# Designing a minibinder against a CSD domain-containing protein from Flavobacteriaceae

Target, CSD domain-containing protein: MIKQIIKKLINTNKTNTMKEGTVKFFNNAKGFGFIKLNDSDEEIFVHSTNLIDDIKEDDKVKFDVEQGDKGLSAVKVSLI

Starting binder, a 73-residue minibinder: QSPEEERRIRRVLRRAIRILRRQGEPRRVRLFERLLRRAERREGAADITVYERPNRIWIYIEGEGIFDIREDQ

Here is the predicted structure of the unmutated complex.
């Protein structure tokens, strides 16, 4: 019981490094878009499968960043 | 896709191939060369979308995902 609760908290704490940004655009037909990070000129790719909420241009969002072999992607993307 | 967009996709694929060759990424070079040949025949260009910045290219391929290619000067 307590051990499982601690594991859940640890896994949830991995998301406490979430970034914030503004959606530059989202192509609904293709299912992808880009988010501009609040703290830089950096842009990051997001695929529809990684959306918690539907998003559109100019939405404010929070998300985690994953580094893959093909580059960076936004995951667990939700509206603020 | 319009003929103008298809020409743009081919041009961006050629740019990506040049960057990846300089970076020593032969597997990705071979992939994008196959995609370029397919796009020249027009059979596969509809599944490819490109997004360009002066020193960065994103190439999205349905079923494959996003390729984020940075050109370091």
């Amino acid at each position: 019981m307590i051990k499982q609760i601690i594991k859940k908290l640890i896994n949830t704490n991995k998301t406490n490094t979430m970034k914030e940004g503004t959606v530059k655009f989202f192509n609904n037909a293709k299912g992808f878009g880009f988010i501009k990070l609040n703290d830089s000129d950096e842009e990051i790719f997001v695929h529809s499968t990684n959306l918690i909420d539907d998003i559109k241009e100019d939405d404010k969002v929070k998300f985690d960043v994953e580094q893959g072999d093909k580059g960076l992607s936004a995951v667990k993307v939700s509206l603020i | 896709q319009s003929p103008e967009e298809e020409r743009r996709i081919r041009r961006v694929l050629r740019r990506a191939i040049r960057i990846l060759r300089r970076q020593g990424e032969p597997r990705r070079v071979r992939l994008f060369e196959r995609l370029l040949r397919r796009a020249e025949r027009r059979e596969g260009a509809a599944d490819i979308t490109v997004y360009e910045r002066p020193n960065r290219i994103w190439i999205y391929i349905e079923g494959e995902g996003i390729f984020d290619i940075r050109e370091d000067q």

Every structure and every binding outcome described here is a model prediction, not a laboratory result.

## Strand 2 of the binder and the target's phenylalanines

Trial 1 made the substitution Y60M. What happened to predicted binding with Y60M was that it went down, and the starting design stayed the current lead. Y60, on the binder's second strand, had packed against the target's F32, F45 and H47 and hydrogen-bonded to H47. The variant's placement was too uncertain to say what M60 touched. Methionine is greasy enough for the phenylalanines but has no aromatic ring or hydroxyl, which may be why it fell short.

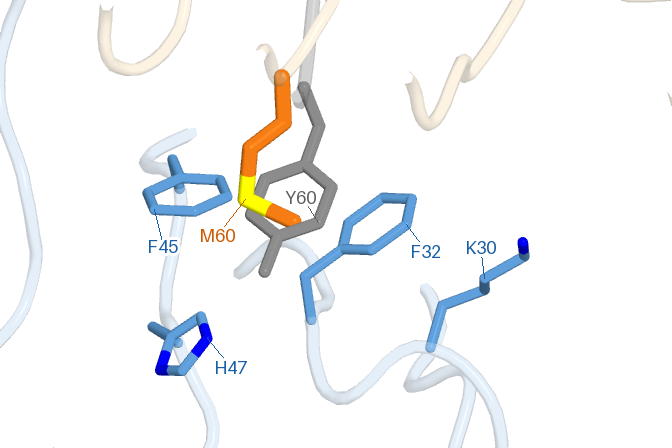
Y60M in close-up, with the old side chain gray, the new one orange and the target's K30, F32, F45 and H47 blue. Here and below, any dashes link polar atoms that lie close in one sampled model; the discussion ignores those that don't recur across predictions.

Trial 2 made the substitution Y60V at the same position. Here's what Y60V did to this binder: it lowered the predicted affinity, so the current lead was unchanged. The tyrosine it replaced had the same contacts with F32, F45 and H47 as before, and again the model gave no dependable position for the new side chain. Valine is much smaller than tyrosine and probably covered less of the target's aromatic surface.

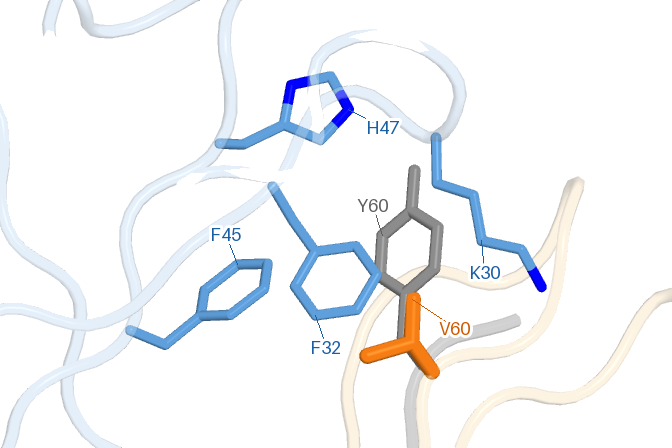
Y60V in close-up, with the target's K30, F32, F45 and H47.

Trial 3 made the substitution W58Y. W58Y, applied to this binder, yielded a predicted looser binder of the target, and the current lead was kept. W58, also on strand 2, had packed on the target's F34 and E43. The contacts of Y58 could not be read with any certainty. Tyrosine keeps an aromatic ring but a smaller one, so lost contact area is a plausible reason.

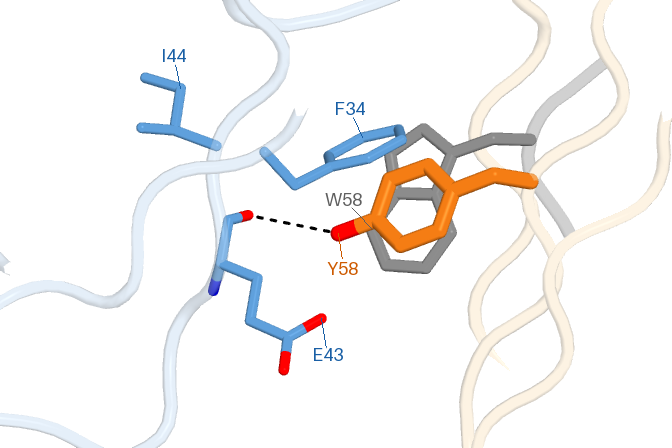
W58Y in close-up, with the target's F34, E43 and I44.

## Around the target's K30 and K70

Trial 4 made the substitution F67W. Where F67W was made, this binder's predicted affinity climbed, and the variant became the current lead. F67, on the binder's third strand, had packed on K70 in a target loop, and W67 did the same. Elsewhere, the binder's Y51 came to pack on F32, while the backbone hydrogen bond from A46 to K30 was lost. Tryptophan's larger aromatic surface probably suits the long side chain of K70 better.

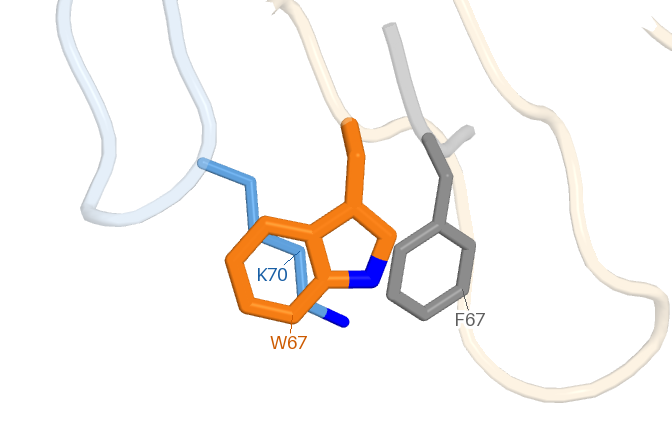
F67W in close-up, with the target's K70.

Trial 5 made the substitution Y60M again, now beside W67. Given Y60M, the model expected binding that was diminished, and the current lead stayed. This time the new side chain could be placed: M60 kept the packing on the target's F32 and F45 but lost H47, and the binder's Y51 no longer packed on F32. The loss of the aromatic ring remains a reasonable explanation, since much of the greasy contact survived.

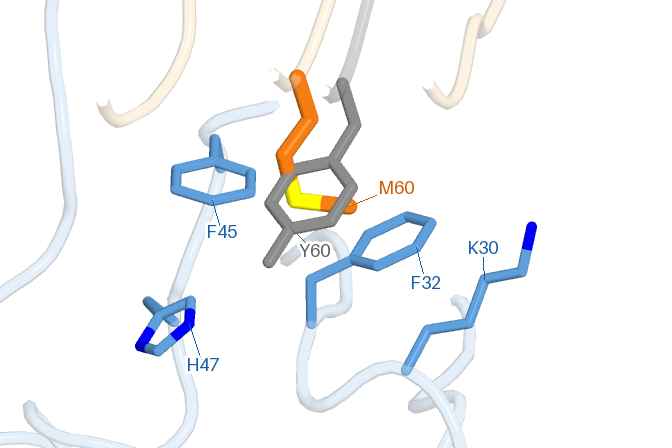
Y60M on the newer lead in close-up, with the target's K30, F32, F45 and H47.

Trial 6 made the substitution E62Y. What happened to predicted binding with E62Y was that it went down, and the current lead stayed. E62, in a binder loop, had formed a salt bridge with the target's K30. Y62 made no lasting contact with the target at all. Tyrosine carries no negative charge to offer a lysine, which likely accounts for the drop.

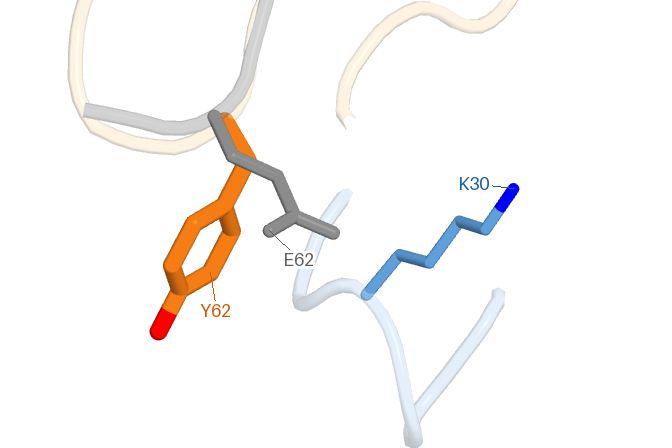
E62Y in close-up, with the target's K30.

## Strands 1 and 3 of the binder across the target's sheet

Trial 7 made the substitution R53Y. Here's what R53Y did to this binder: it lowered the predicted affinity by a wide margin, and the current lead stayed. R53, on the binder's first strand, had formed a salt bridge with the target's E43 while sitting close to the like-charged K24. The variant had no trustworthy modelled position. Tyrosine would have relieved the repulsion from K24, but it also gave up the pairing with E43, and that loss probably mattered more.

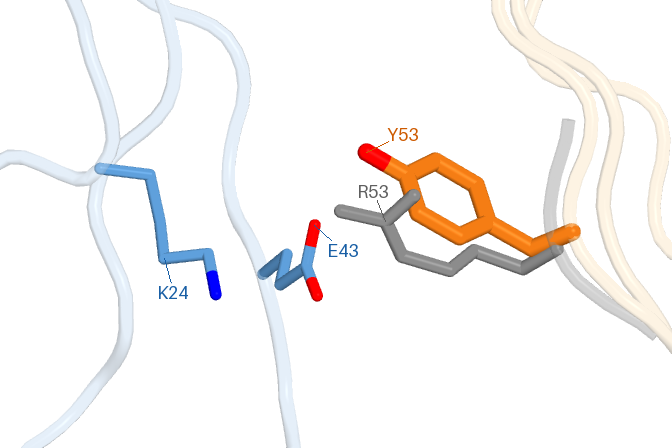
R53Y in close-up, laid onto the earlier design's pose, with the target's K24 and E43.

Trial 8 made the substitution I66Y. I66Y, applied to this binder, yielded a far looser predicted binder of the target, and the current lead stayed. I66, on strand 3, had packed on the target's F45. Y66 still did so and added K70, and the binder's W58 gained F45. Against that, R28 lost its hydrogen bond to the backbone of D69, Y51 its packing on F32, and R56 its salt bridge with E42. The bulkier side chain may have disturbed these neighboring contacts.

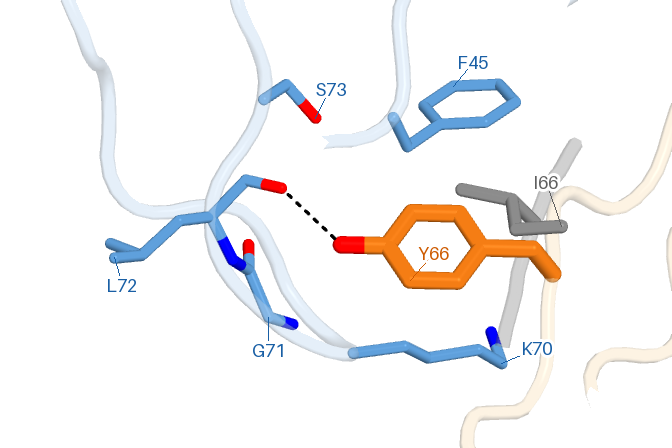
I66Y in close-up, with the target's F45, K70, G71, L72 and S73.

Trial 9 made the substitution Y51R. Where Y51R was made, this binder's predicted affinity climbed, and the variant became the current lead. Y51, on strand 1, had packed on the target's F25, F32 and F34. R51 gave up F32, kept F25 and F34, and added a salt bridge with E43. The binder's R53 also no longer sat close to K24. The new charge pairing is the likeliest source of the gain, with the arginine's long chain still covering two phenylalanines.

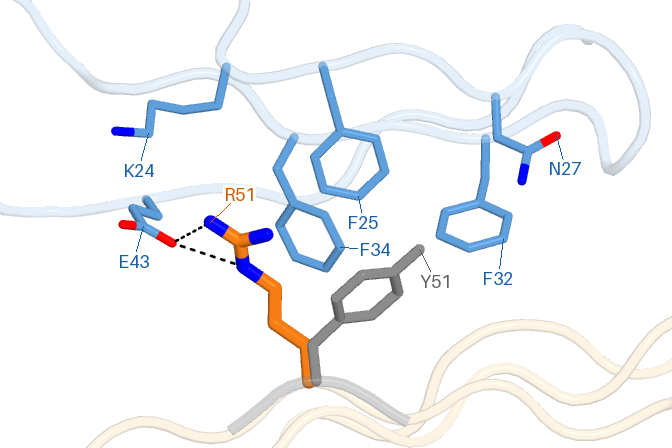
Y51R in close-up, with the target's K24, F25, N27, F32, F34 and E43.

## The two ends of the binder chain

Trial 10 made the substitution E71R. Given E71R, the model expected binding that was diminished, and the current lead stayed. E71, in a loop near the end of the chain, had only grazed the target's I2, and R71 had no steady contact. The binder's R28 lost its salt bridge with D69. How a change at such a distant position would cause that is not clear from the contacts.

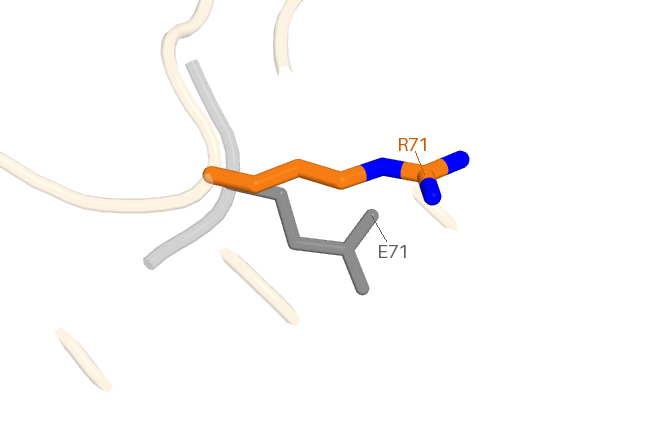
E71R in close-up, where no target residue is near enough to be drawn.

Trial 11 made the substitution Q73L. What happened to predicted binding with Q73L was that it stayed put, and the variant was not carried forward. Neither Q73, the last residue of the binder, nor L73 held any steady contact with the target. A side chain that touches nothing would be expected to matter little.

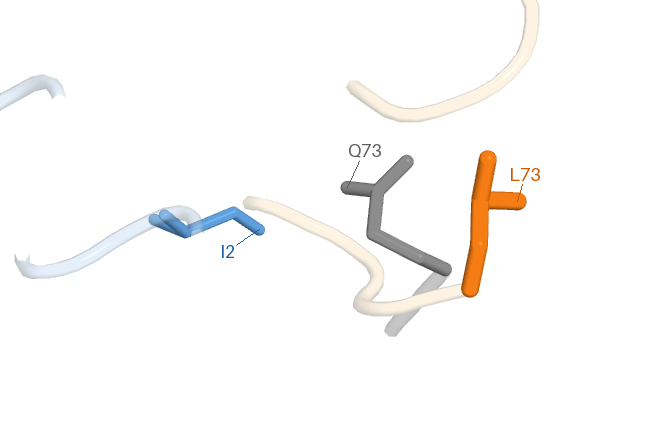
Q73L in close-up, with the target's I2.

Trial 12 made the substitution Q1D. Here's what Q1D did to this binder: it lowered the predicted affinity, and the current lead stayed. Q1, the first residue, had made only slight contact with the target's K30. D1 made none that lasted, although its negative charge could in principle have suited a lysine. The binder's Y60 also lost its packing on H47. These small changes do not fully explain the result.

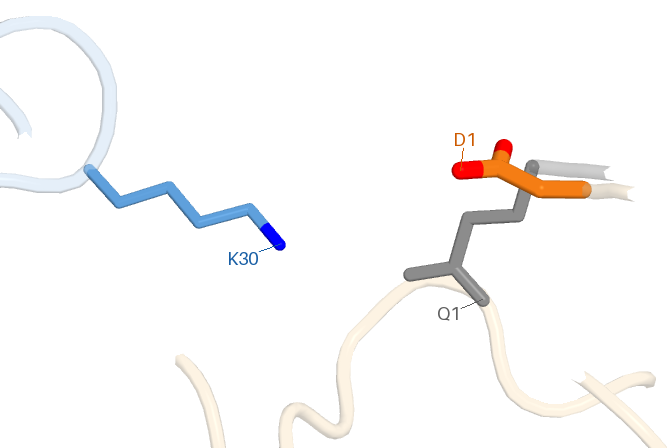
Q1D in close-up, with the target's K30.

## Strand 3 of the binder, from F45 to L72

Trial 13 made the substitution D68A. D68A, applied to this binder, yielded a far looser predicted binder of the target, and the current lead stayed. D68, on strand 3, had shared a backbone-to-backbone hydrogen bond with the target's K70. No reliable placement of the variant emerged. Alanine still has a backbone but lacks the negative charge that aspartate holds near K70, a likely part of the loss.

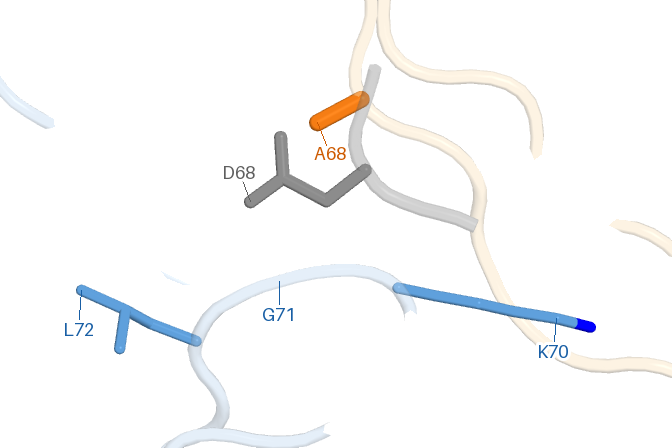
D68A in close-up, with the target's K70, G71 and L72.

Trial 14 made the substitution I66M. Where I66M was made, this binder's predicted affinity climbed, and the variant became the current lead. I66 had packed only on the target's F45, whereas M66 reached F32, F34 and F45. There was a price: R28 lost its salt bridge with D69, and Y60 its packing on F45 and H47. Methionine's long, greasy, flexible side chain probably repaid this by covering more of the phenylalanines.

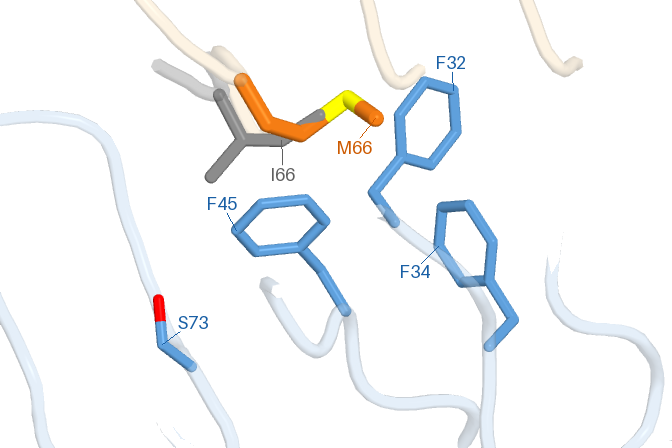
I66M in close-up, with the target's F32, F34, F45 and S73.

Trial 15 made the substitution D68Q. Given D68Q, the model expected binding that was diminished, and the current lead stayed. Q68 kept the backbone pairing with the target's K70 and added a hydrogen bond to the backbone of L72. R51 also gained F25 and E64 a backbone hydrogen bond to K70, while R56 lost its hydrogen bond to the backbone of E43. As with alanine, the missing negative charge near K70 is a plausible cause.

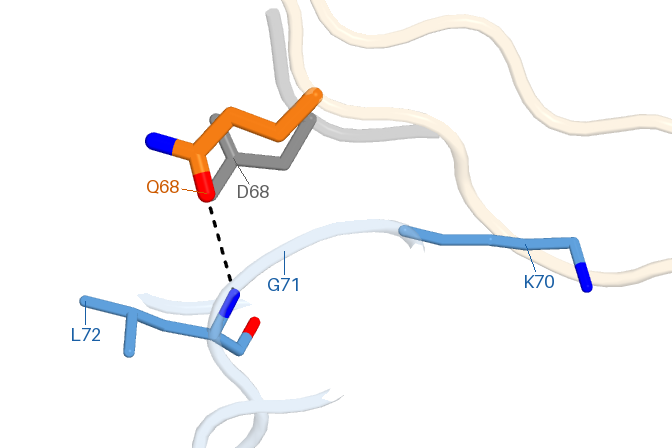
D68Q in close-up, with the target's K70, G71 and L72.

Trial 16 made the substitution M66Y. What happened to predicted binding with M66Y was that it went down sharply, and the current lead stayed. M66 had packed on the target's F32, F34 and F45. Y66 kept only F45 of these, though it added G71, L72 and S73 and hydrogen bonds to the backbone of G71 and L72. Losing two aromatic partners may have outweighed the new contacts, but their number alone would not have predicted so large a fall.

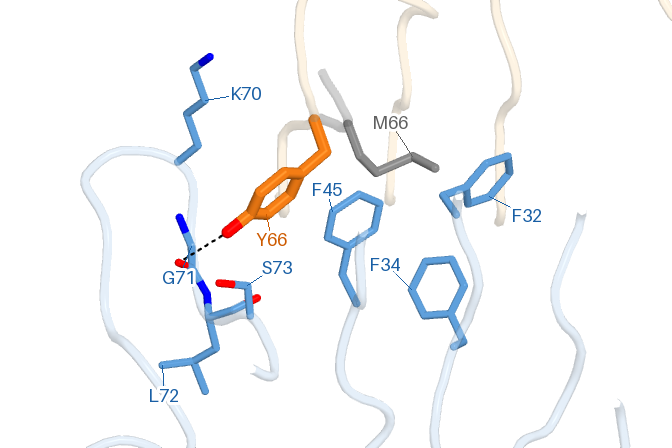
M66Y in close-up, with the target's F32, F34, F45, K70, G71, L72 and S73.

## Strand 2 beside the newer side chains

Trial 17 made the substitution Y60L. Here's what Y60L did to this binder: it lowered the predicted affinity, and the current lead stayed. By now Y60 packed only on the target's F32, and L60 did the same, so the contacts do not separate the two. Leucine's lack of an aromatic ring is one possible reason, in keeping with the methionine and valine results.

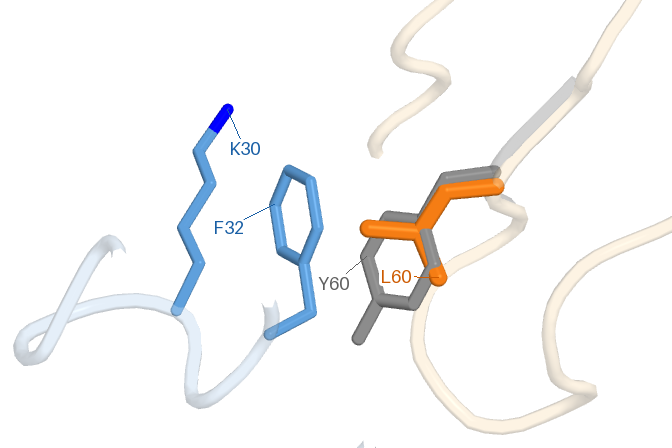
Y60L in close-up, with the target's K30 and F32.

Trial 18 made the substitution W58K. W58K, applied to this binder, yielded a far looser predicted binder of the target, and the current lead stayed. W58 had packed on the target's F34 and E43, and the position of K58 was left unresolved. Lysine might have paired with E43, but it has no aromatic surface to set against F34, which probably cost more.

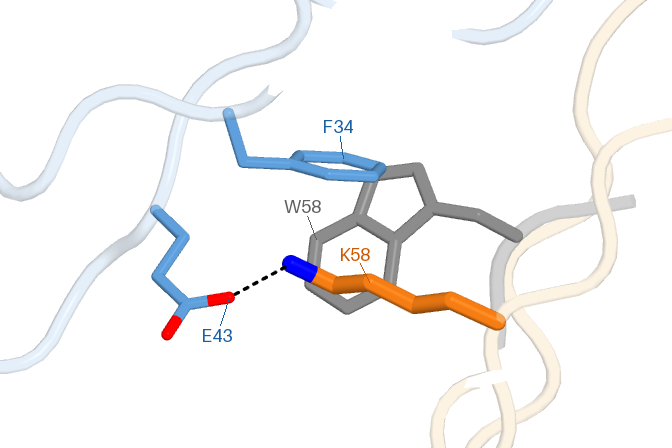
W58K in close-up, with the target's F34 and E43.

## The resulting design

The best design overall was the lead from trial 14, carrying F67W, Y51R and I66M. It was predicted to bind far better than the starting design, with a confidently modelled interface.

Final binder: QSPEEERRIRRVLRRAIRILRRQGEPRRVRLFERLLRRAERREGAADITVRERPNRIWIYIEGEGMWDIREDQ

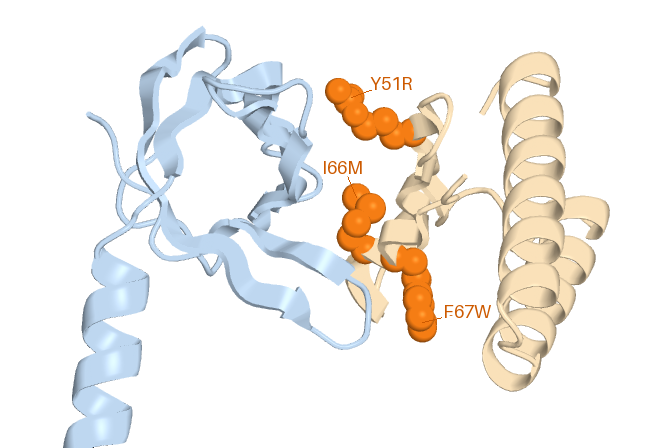
The whole final complex, with the target pale blue, the binder pale orange and the side chains that differ from the start as orange spheres.

## What this target wants from a binder

The predictions favor a binder that covers the target's F32, F34 and F45 with greasy and aromatic side chains and meets its charges with opposite ones. On strand 2, position 58 favored tryptophan over tyrosine and lysine, and position 60 favored tyrosine over methionine, valine and leucine. Position 66 favored methionine over isoleucine, while tyrosine did badly there on two different leads.

Around that core, E43 appears to want arginine: R51 brought a gain, and replacing R53 with tyrosine was costly. Near the lysines, E62 was favored opposite K30, tryptophan at 67 over K70, and aspartate at 68 beside K70. R56 and R70 paired with E42 in the final model, but neither was varied, so their value is untested.

The things to avoid are shrinking the aromatics on strand 2, placing tyrosine at 66, and removing charges that already have partners. Extra contacts did not guarantee a better prediction, as D68Q and M66Y showed. The chain ends offered no gain, and the losses there remain poorly explained. Each of the three accepted substitutions was tested on top of the ones before it, so its benefit in the starting design alone is unknown.